# Fitting an antibody to the methionine-rich loops of a bacterial OB fold

Methionine and isoleucine side chains offer a binder greasy surface but little to steer by, so precise recognition also depends on nearby backbone and polar groups. That is the problem at this site on a bacterial nucleic acid binding OB-fold protein (tRNA/helicase-type), where loops mix such hydrophobic residues with acidic ones. The binder is an antibody Fv.

Target sequence: MSTTVTGTIQRSDMGAGAWALTADDGTTYELHNAPKELLQPGKKVKVTGQIREDVMTIAMIGPVLEVRSFEPVSD

Starting design: VH: EVQLQQSGPELEKPGASVKISCKASGYTSTNSNDNWVKQSNGKSLEWIGNIDPESGGTSYNQKFKGRATLTVDKSSSTAYMQLKSLTSEDSAVYYCARRELIDTFNNYWGQGTTLTVSS VL: DIQMTQSPASLSASVGETVTITCRASKNILKLLAWYQQKQGKSPQLLVYNANKLAEGVPSRFSGSGSGTQFSLKINSLQPEDFGSYYCQHFFNQPATFGGGTKLEIK

Predicted complex (target, then binder):
């Protein structure tokens, strides 16, 4: 279940200000355990982590992506 | 424990608007959303949208966007759903439901509000 | 929108029997699915969340299973208080659509 997702960081007002990653394929992930450096709206990133198949959240943004690492995607 | 009390039955004419209330009482978590659900013909369930009772942030099912408006009044712990431009297809029972995530997923429902739209 | 196809639409069974209700999603929703019971004249009540976790106070004769696109709710040793309607709902994205429901009648 380790995976790499490339996309754009977004802030959601739902679920006490949840953070999301909108992947290039259109899937939106709710981010958990994201380091503070990742949490910049509009940032394009490649995130490596674990999709939590069995974690429902209040915000219903999408499946949870538990962040292990990331790298910027620029230029 | 959360209790949700909805406003009483509504009888309206086509073209009118209605505003249904849902008052929460008891202890509640800040990690929660209020959801609104339509039940037609005593069977079909449709998710209308949700609202964060703390921030007021909303999301809508596209089917209801533009006609349904969700709001909250924090001082009275009351959520509202307004539905405008009513037609006979809006005749249904409307529920508010609070979802909370603490240690487990908790889900509390109001008693339902019957809306009848007739000419 | 993700379509949730629930079957059967209605079901009759005797007390003591085991029944299974199924729900199929039009795309992979992982385990992000809940089951509800609605007794006549009442609001829905949560039975199962995350596909296989029982809500508080739900008898152990209820069990949920499945992942991806195929899900089941099983009721072992059916009791008279189990009649009513059952619904699935996904939580993968918005809108969080419901299945069409299954009416369970006790013979």
């Amino acid at each position: 279940m380790s995976t790499t997702v490339t996309g754009t960081i977004q802030r959601s007002d739902m679920g006490a200000g949840a953070w999301a990653l909108t992947a290039d394929d259109g899937t939106t992930y709710e981010l958990h355990n994201a380091p503070k450096e990742l949490l910049q709206p509009g940032k394009k990133v490649k995130v490596t982590g674990q999709i939590r198949e069995d974690v429902m959240t209040i915000a219903m943004i999408g499946p949870v992506l538990e962040v292990r690492s990331f790298e910027p995607v620029s230029d | 424990e959360v209790q949700l009390q909805q406003s009483g039955p509504e009888l309206e004419k086509p073209g009118a608007s209605v505003k249904i209330s849902c008052k929460a009482s008891g202890y509640t978590s800040t990690n929660s959303n209020d959801n609104w659900v339509k039940q037609s013909n005593g069977k079909s369930l449709e998710w209308i949208g949700n609202i964060d009772p703390e921030s007021g942030g909303t999301s809508y099912n596209q089917k209801f966007k533009g006609r349904a408006t969700l709001t909250v009044d924090k001082s009275s712990s009351t959520a509202y759903m307004q539905l405008k431009s009513l037609t006979s297809e809006d005749s249904a029972v409307y529920y508010c439901a609070r979802r909370e995530l603490i240690d487990t997923f908790n889900n509390y429902w109001g008693q339902g509000t019957t809306l009848t739209v007739s000419s | 929108d993700i379509q949730m196809t629930q079957s059967p639409a209605s079901l009759s069974a005797s007390v003591g029997e085991t029944v299974t209700i199924t729900c199929r999603a039009s795309k992979n929703i992982l385990k992000l699915l809940a089951w509800y019971q609605q007794k006549q004249g009442k609001s829905p009540q949560l039975l199962v969340y995350n596909a296989n976790k029982l809500a508080e106070g739900v008898p152990s004769r209820f069990s949920g299973s499945g992942s991806g696109t195929q899900f089941s709710l099983k009721i072992n040793s059916l009791q008279p208080e189990d009649f009513g309607s059952y619904y699935c709902q996904h939580f993968f994205n918005q809108p969080a659509t419901f299945g069409g429901g299954t009416k369970l009648e006790i013979k």

All structures here are models, so every effect on binding is a prediction rather than a measurement. H: and L: mark the binder's heavy and light chains, and unprefixed residues belong to the target. Numbering is sequential along each chain. Each mutant is built from the best design so far and compared with it.

## H:F105L

H:Phe105, in CDR-H3, rests against Met56. With leucine there, predicted affinity is essentially unchanged. The smaller side chain only grazes Met56, while H:Asn33 gains a hydrogen bond to the Ile58 backbone, which may offset the lost packing. Phenylalanine stays.

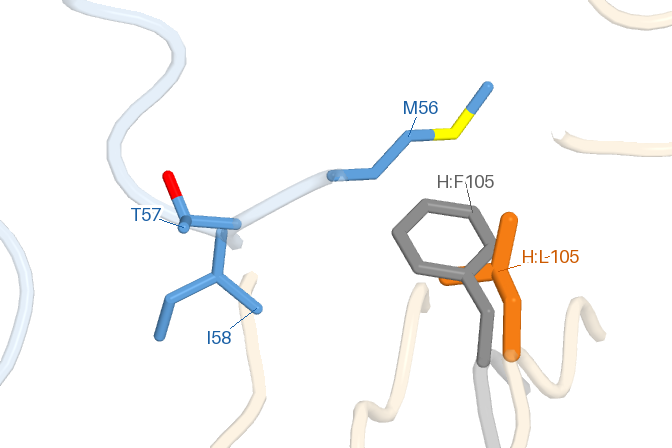
H:F105L beside target Met56, Thr57 and Ile58, with the old side chain gray, the new one orange and target residues blue. Here and below, any dashes link polar atoms that lie close in one sampled model; the text follows the consensus of the predictions, so the two can differ.

## H:F105Y

This replacement adds a hydroxyl to the same ring beside Met56. The predicted effect is neutral. H:Tyr105 trades that packing for a hydrogen bond to the Asp54 backbone, while H:Leu101 settles against Met56 and L:Leu32 reaches Glu53. The position seems to tolerate several arrangements, and phenylalanine is kept.

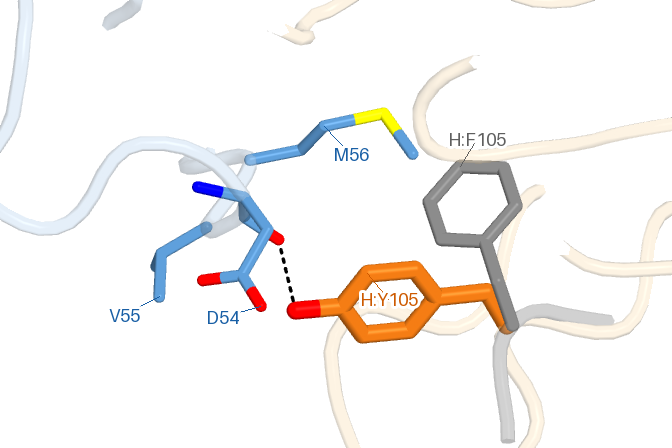
H:F105Y near Asp54, Val55 and Met56, with the old binder superimposed on the new pose.

## H:N33T + L:Q94K

H:Asn33, in CDR-H1, lies against Ile58. L:Gln94, in CDR-L3, hydrogen-bonds to the Ala59 backbone and touches Met60. Replacing both is predicted to weaken binding. The mutant has no reliable pose to inspect. A positive charge may suit this hydrophobic stretch poorly, but either replacement could be responsible, and both are dropped.

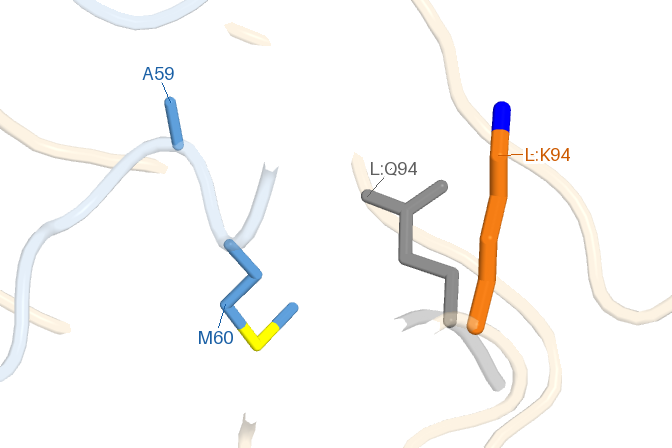
L:Q94K near Ala59 and Met60, with the mutant overlaid on the earlier design's pose.

## L:N50F

L:Asn50, in CDR-L2, touches Met56 and hydrogen-bonds to the backbone of Asp54 and Met56. Phenylalanine leaves predicted affinity about level. The ring lies along Asp54, Val55 and Met56, H:Leu101 gains contact with Met56 and Thr57, and L:Gln94 bonds to the Met60 backbone. These gains plausibly just repay the lost hydrogen bonds. The replacement is not adopted.

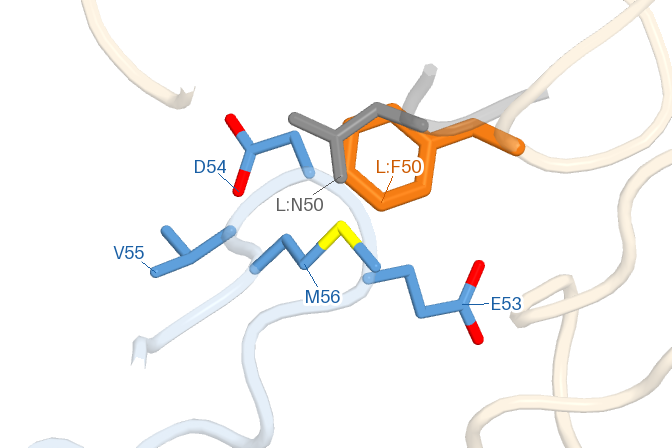
L:N50F alongside Glu53, Asp54, Val55 and Met56.

## L:Q94Y

Here L:Gln94 alone is replaced, putting a ring where its amide bonds to the Ala59 backbone beside Met60. The mutant is less likely to bind, by the model, and its placement is uncertain. Together with the lysine mutant, this hints that a slender, neutral hydrogen-bonding side chain fits here. Glutamine remains.

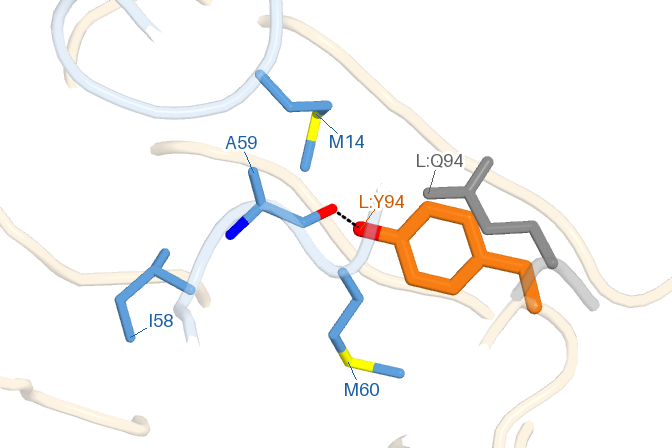
L:Q94Y with Met14, Ile58, Ala59 and Met60.

## H:L101M + L:A96L

H:Leu101, in CDR-H3, only brushes Met56 and Ile58, while L:Ala96, in CDR-L3, touches Met60. The pair is predicted to strengthen binding and becomes the best design so far.

H:Met101 makes fuller contact with Met56 and Ile58, and L:Leu96 meets Met60 with a larger side chain. H:Asn33 and H:Arg99 now also reach Met60, and H:Asn33 bonds to the Ile58 backbone. H:Trp47 loses Met60, and L:Gln94 loses its Ala59 bond. Better enclosure of the target's hydrophobic side chains is the likely gain, though neither replacement can be credited alone.

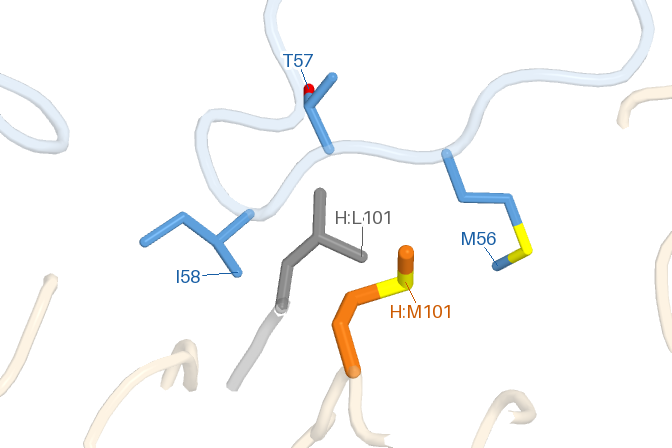
H:L101M beside Met56, Thr57 and Ile58.

## H:S55D + H:T58P

In CDR-H2, H:Ser55 hydrogen-bonds to the Asp13 backbone and H:Thr58 skims Met14. The predicted effect of replacing both is strongly negative, and no dependable pose emerges. Aspartate could be repelled by Asp13, and proline could distort the binder's loop, but the causes cannot be separated. Neither replacement is kept.

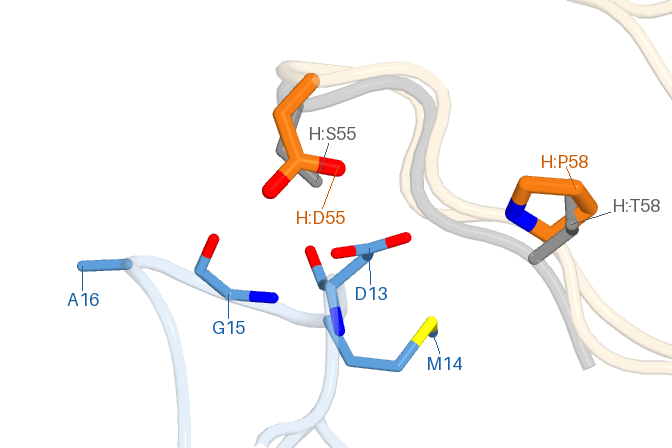
H:S55D + H:T58P near Asp13, Met14, Gly15 and Ala16, with the mutant overlaid on the earlier design's pose.

## L:N50T

In the best design so far, L:Asn50 touches Met56 but no longer makes its backbone hydrogen bonds. With threonine, predicted affinity increases. L:Thr50 contacts both Asp54 and Met56, although L:Asn93 loses packing against Thr28. A compact, branched side chain may fit this edge well, with no hydrogen bonds left to sacrifice. The replacement is carried forward.

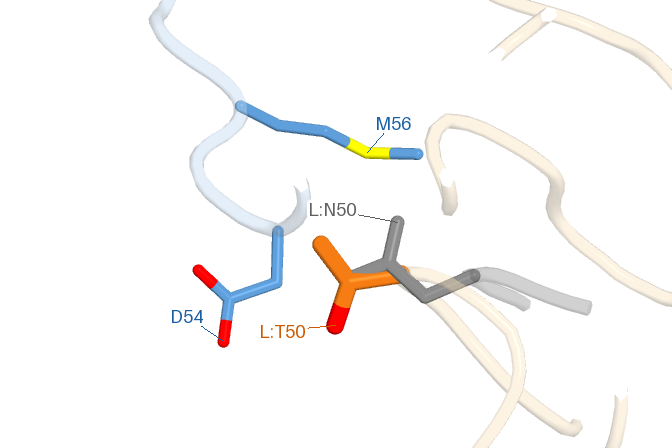
L:N50T next to Asp54 and Met56.

## L:F92L

L:Phe92, in CDR-L3, spans Thr27 and Pro63. Leucine is expected to hurt substantially. It keeps Pro63 but loses Thr27, and backbone hydrogen bonds disappear from L:Asn93 to Thr28 and Ile61 and from L:Gln94 to Met60. H:Asp52 gains contact with Gly15. The ring probably holds CDR-L3 in position for its neighbors' bonds, and it stays.

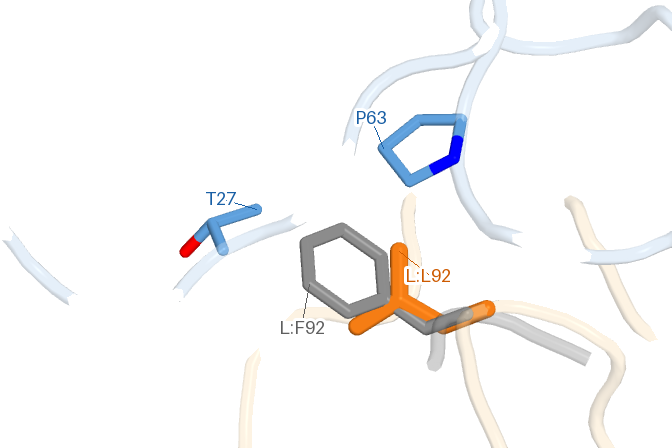
L:F92L with Thr27 and Pro63.

## H:D52Y

H:Asp52, in CDR-H2, touches Met14 and hydrogen-bonds to the Gly15 backbone. Tyrosine makes no appreciable difference to predicted binding. Its ring covers Met14 and Gly15 without the hydrogen bond, apparently an even exchange. Aspartate is retained.

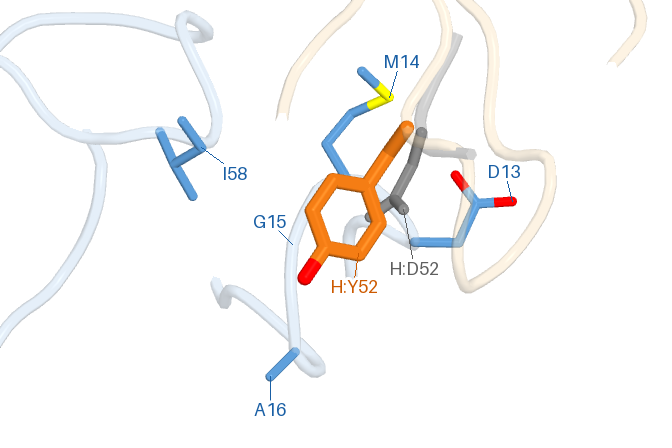
H:D52Y near Asp13, Met14, Gly15, Ala16 and Ile58.

## H:E100R

This replacement reverses the charge of H:Glu100, a CDR-H3 residue in faint contact with Ile58. Predicted affinity decreases. Arginine finds no lasting partner on the target, H:Asn31 loses Ile58, and L:Asn93 loses its bonds to Thr28 and Ile61. The effect looks indirect, perhaps a shift in how the binder sits. Glutamate stays.

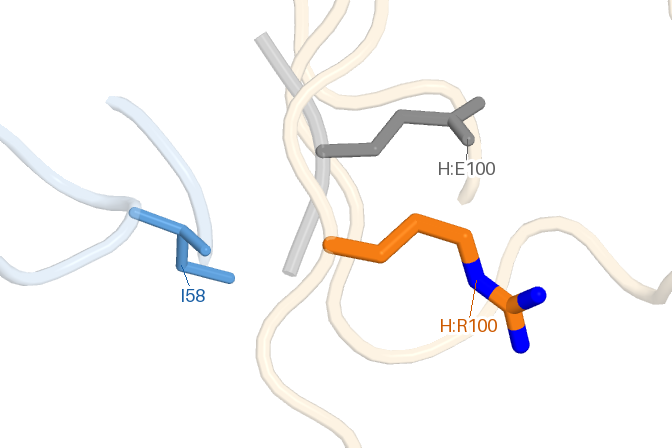
H:E100R near Ile58.

## L:F92E

Glutamate replaces the ring that lies across Thr27 and Pro63. The mutant is much less likely to bind, by the model, and cannot be placed with confidence. A carboxylate is a poor partner for proline's nonpolar ring, but leucine's result suggests that broad aromatic shape matters as well. Phenylalanine is kept.

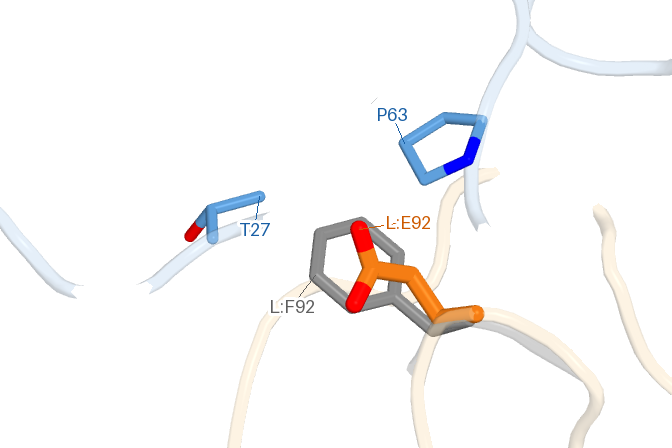
L:F92E near Thr27 and Pro63, with the mutant overlaid on the earlier design's pose.

## H:R99Y

H:Arg99, in CDR-H3, lies against Met60. Tyrosine is expected to help, and this mutant becomes the best design so far. It touches the same methionine, so the contacts alone do not explain the gain. A neutral ring with a polar tip may suit this spot better than a charged group.

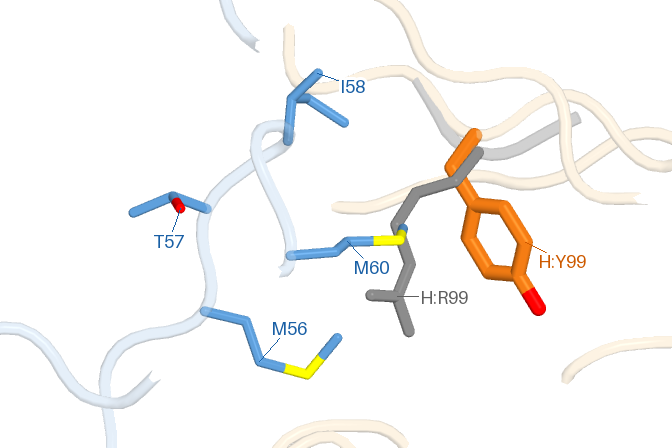
H:R99Y with Met56, Thr57, Ile58 and Met60.

## H:M101Y

H:Met101 now has only light contact with Met56 and Ile58. With tyrosine, predicted binding is about the same. The ring is equally peripheral to both residues, so its extra bulk seems to go unused. Methionine remains.

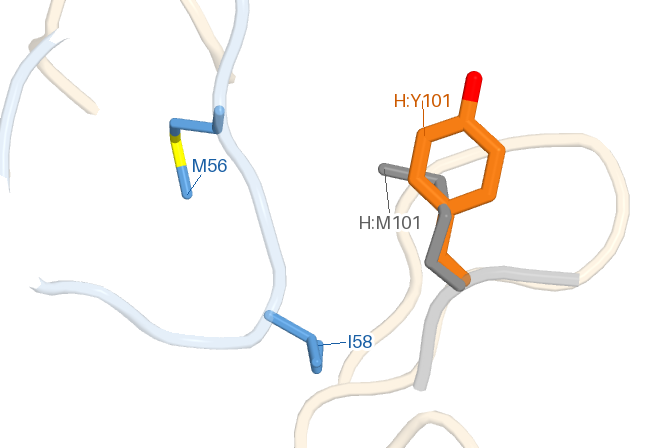
H:M101Y near Met56 and Ile58.

## H:Y99F + L:K31M

H:Tyr99 touches Met60. L:Lys31, in CDR-L1, lies against Asp54 and shares a backbone-to-backbone hydrogen bond with Glu53. Replacing both is predicted to weaken binding sharply.

Both new residues keep those contacts, but H:Asn33 loses Met60, L:Thr50 loses Met56, and L:Asn93 loses its Thr28 bond. The cause could be the missing positive charge beside two target acids, the missing tyrosine hydroxyl, or both. The pair is discarded.

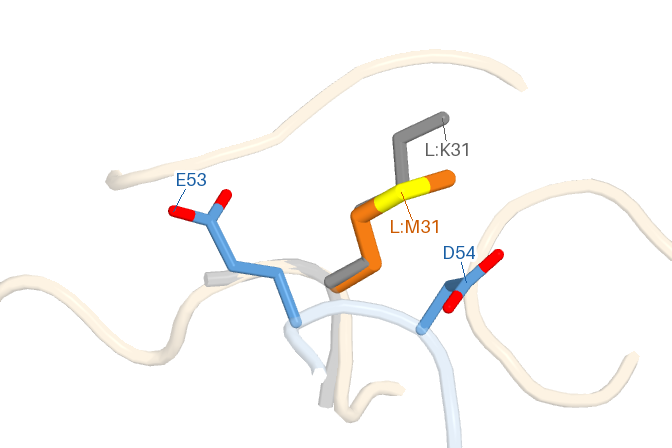
L:K31M beside Glu53 and Asp54.

## L:L32F

L:Leu32, in CDR-L1, rests on Pro63. With phenylalanine, predicted affinity decreases steeply. The ring touches Pro63 and everything from Glu53 to Met56, and H:Met101 closes on Met56, yet L:Leu30 loses Pro63 and H:Asn33 loses Met60. The added bulk may wedge the partners out of register despite its wider contact. Leucine stays.

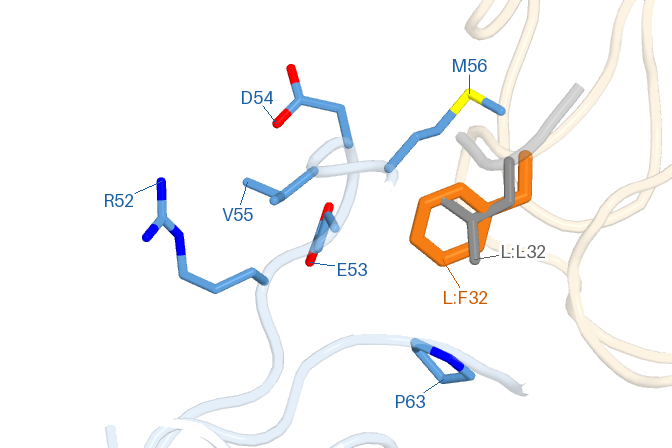
L:L32F with Arg52, Glu53, Asp54, Val55, Met56 and Pro63.

## What this target wants

The overall best design carries H:R99Y + H:L101M + L:N50T + L:A96L. It is predicted to bind far better than the start, with a confidently modeled interface.

Final design: VH: EVQLQQSGPELEKPGASVKISCKASGYTSTNSNDNWVKQSNGKSLEWIGNIDPESGGTSYNQKFKGRATLTVDKSSSTAYMQLKSLTSEDSAVYYCARYEMIDTFNNYWGQGTTLTVSS VL: DIQMTQSPASLSASVGETVTITCRASKNILKLLAWYQQKQGKSPQLLVYTANKLAEGVPSRFSGSGSGTQFSLKINSLQPEDFGSYYCQHFFNQPLTFGGGTKLEIK

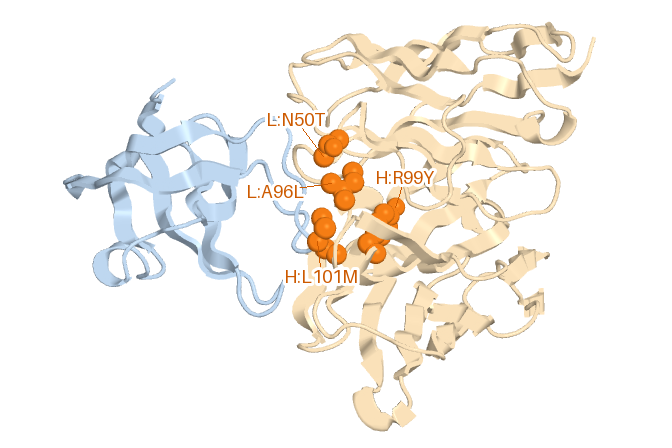
The whole final complex, with the target pale blue, the binder pale orange and side chains that differ from the start as orange spheres.

The predictions favor a largely nonpolar enclosure for Met60, built from H:Tyr99, H:Phe105, L:Phe91 and L:Leu96, with H:Asn33 alongside. Met56 is held by H:Phe105, L:Phe91 and the compact L:Thr50. Pro63 is best served by an aromatic ring at L:92 and leucines at L:30 and L:32.

Around this core, the models favor small or slender polar residues that reach the target's backbone: H:Asn33 to Ile58, H:Ser55 to Asp13, L:Asn93 to Thr28 and Ile61, and L:Gln94 to Met60. L:Lys31 is worth keeping beside Glu53 and Asp54, though it is never tested alone. H:52, H:101 and H:105 accept alternatives with little predicted change.

The predictions argue against removing the ring at L:92, placing one at L:32 or L:94, reversing the charge at H:100, or combining aspartate and proline at H:55 and H:58. Extra contact appears useful only when the surrounding fit survives.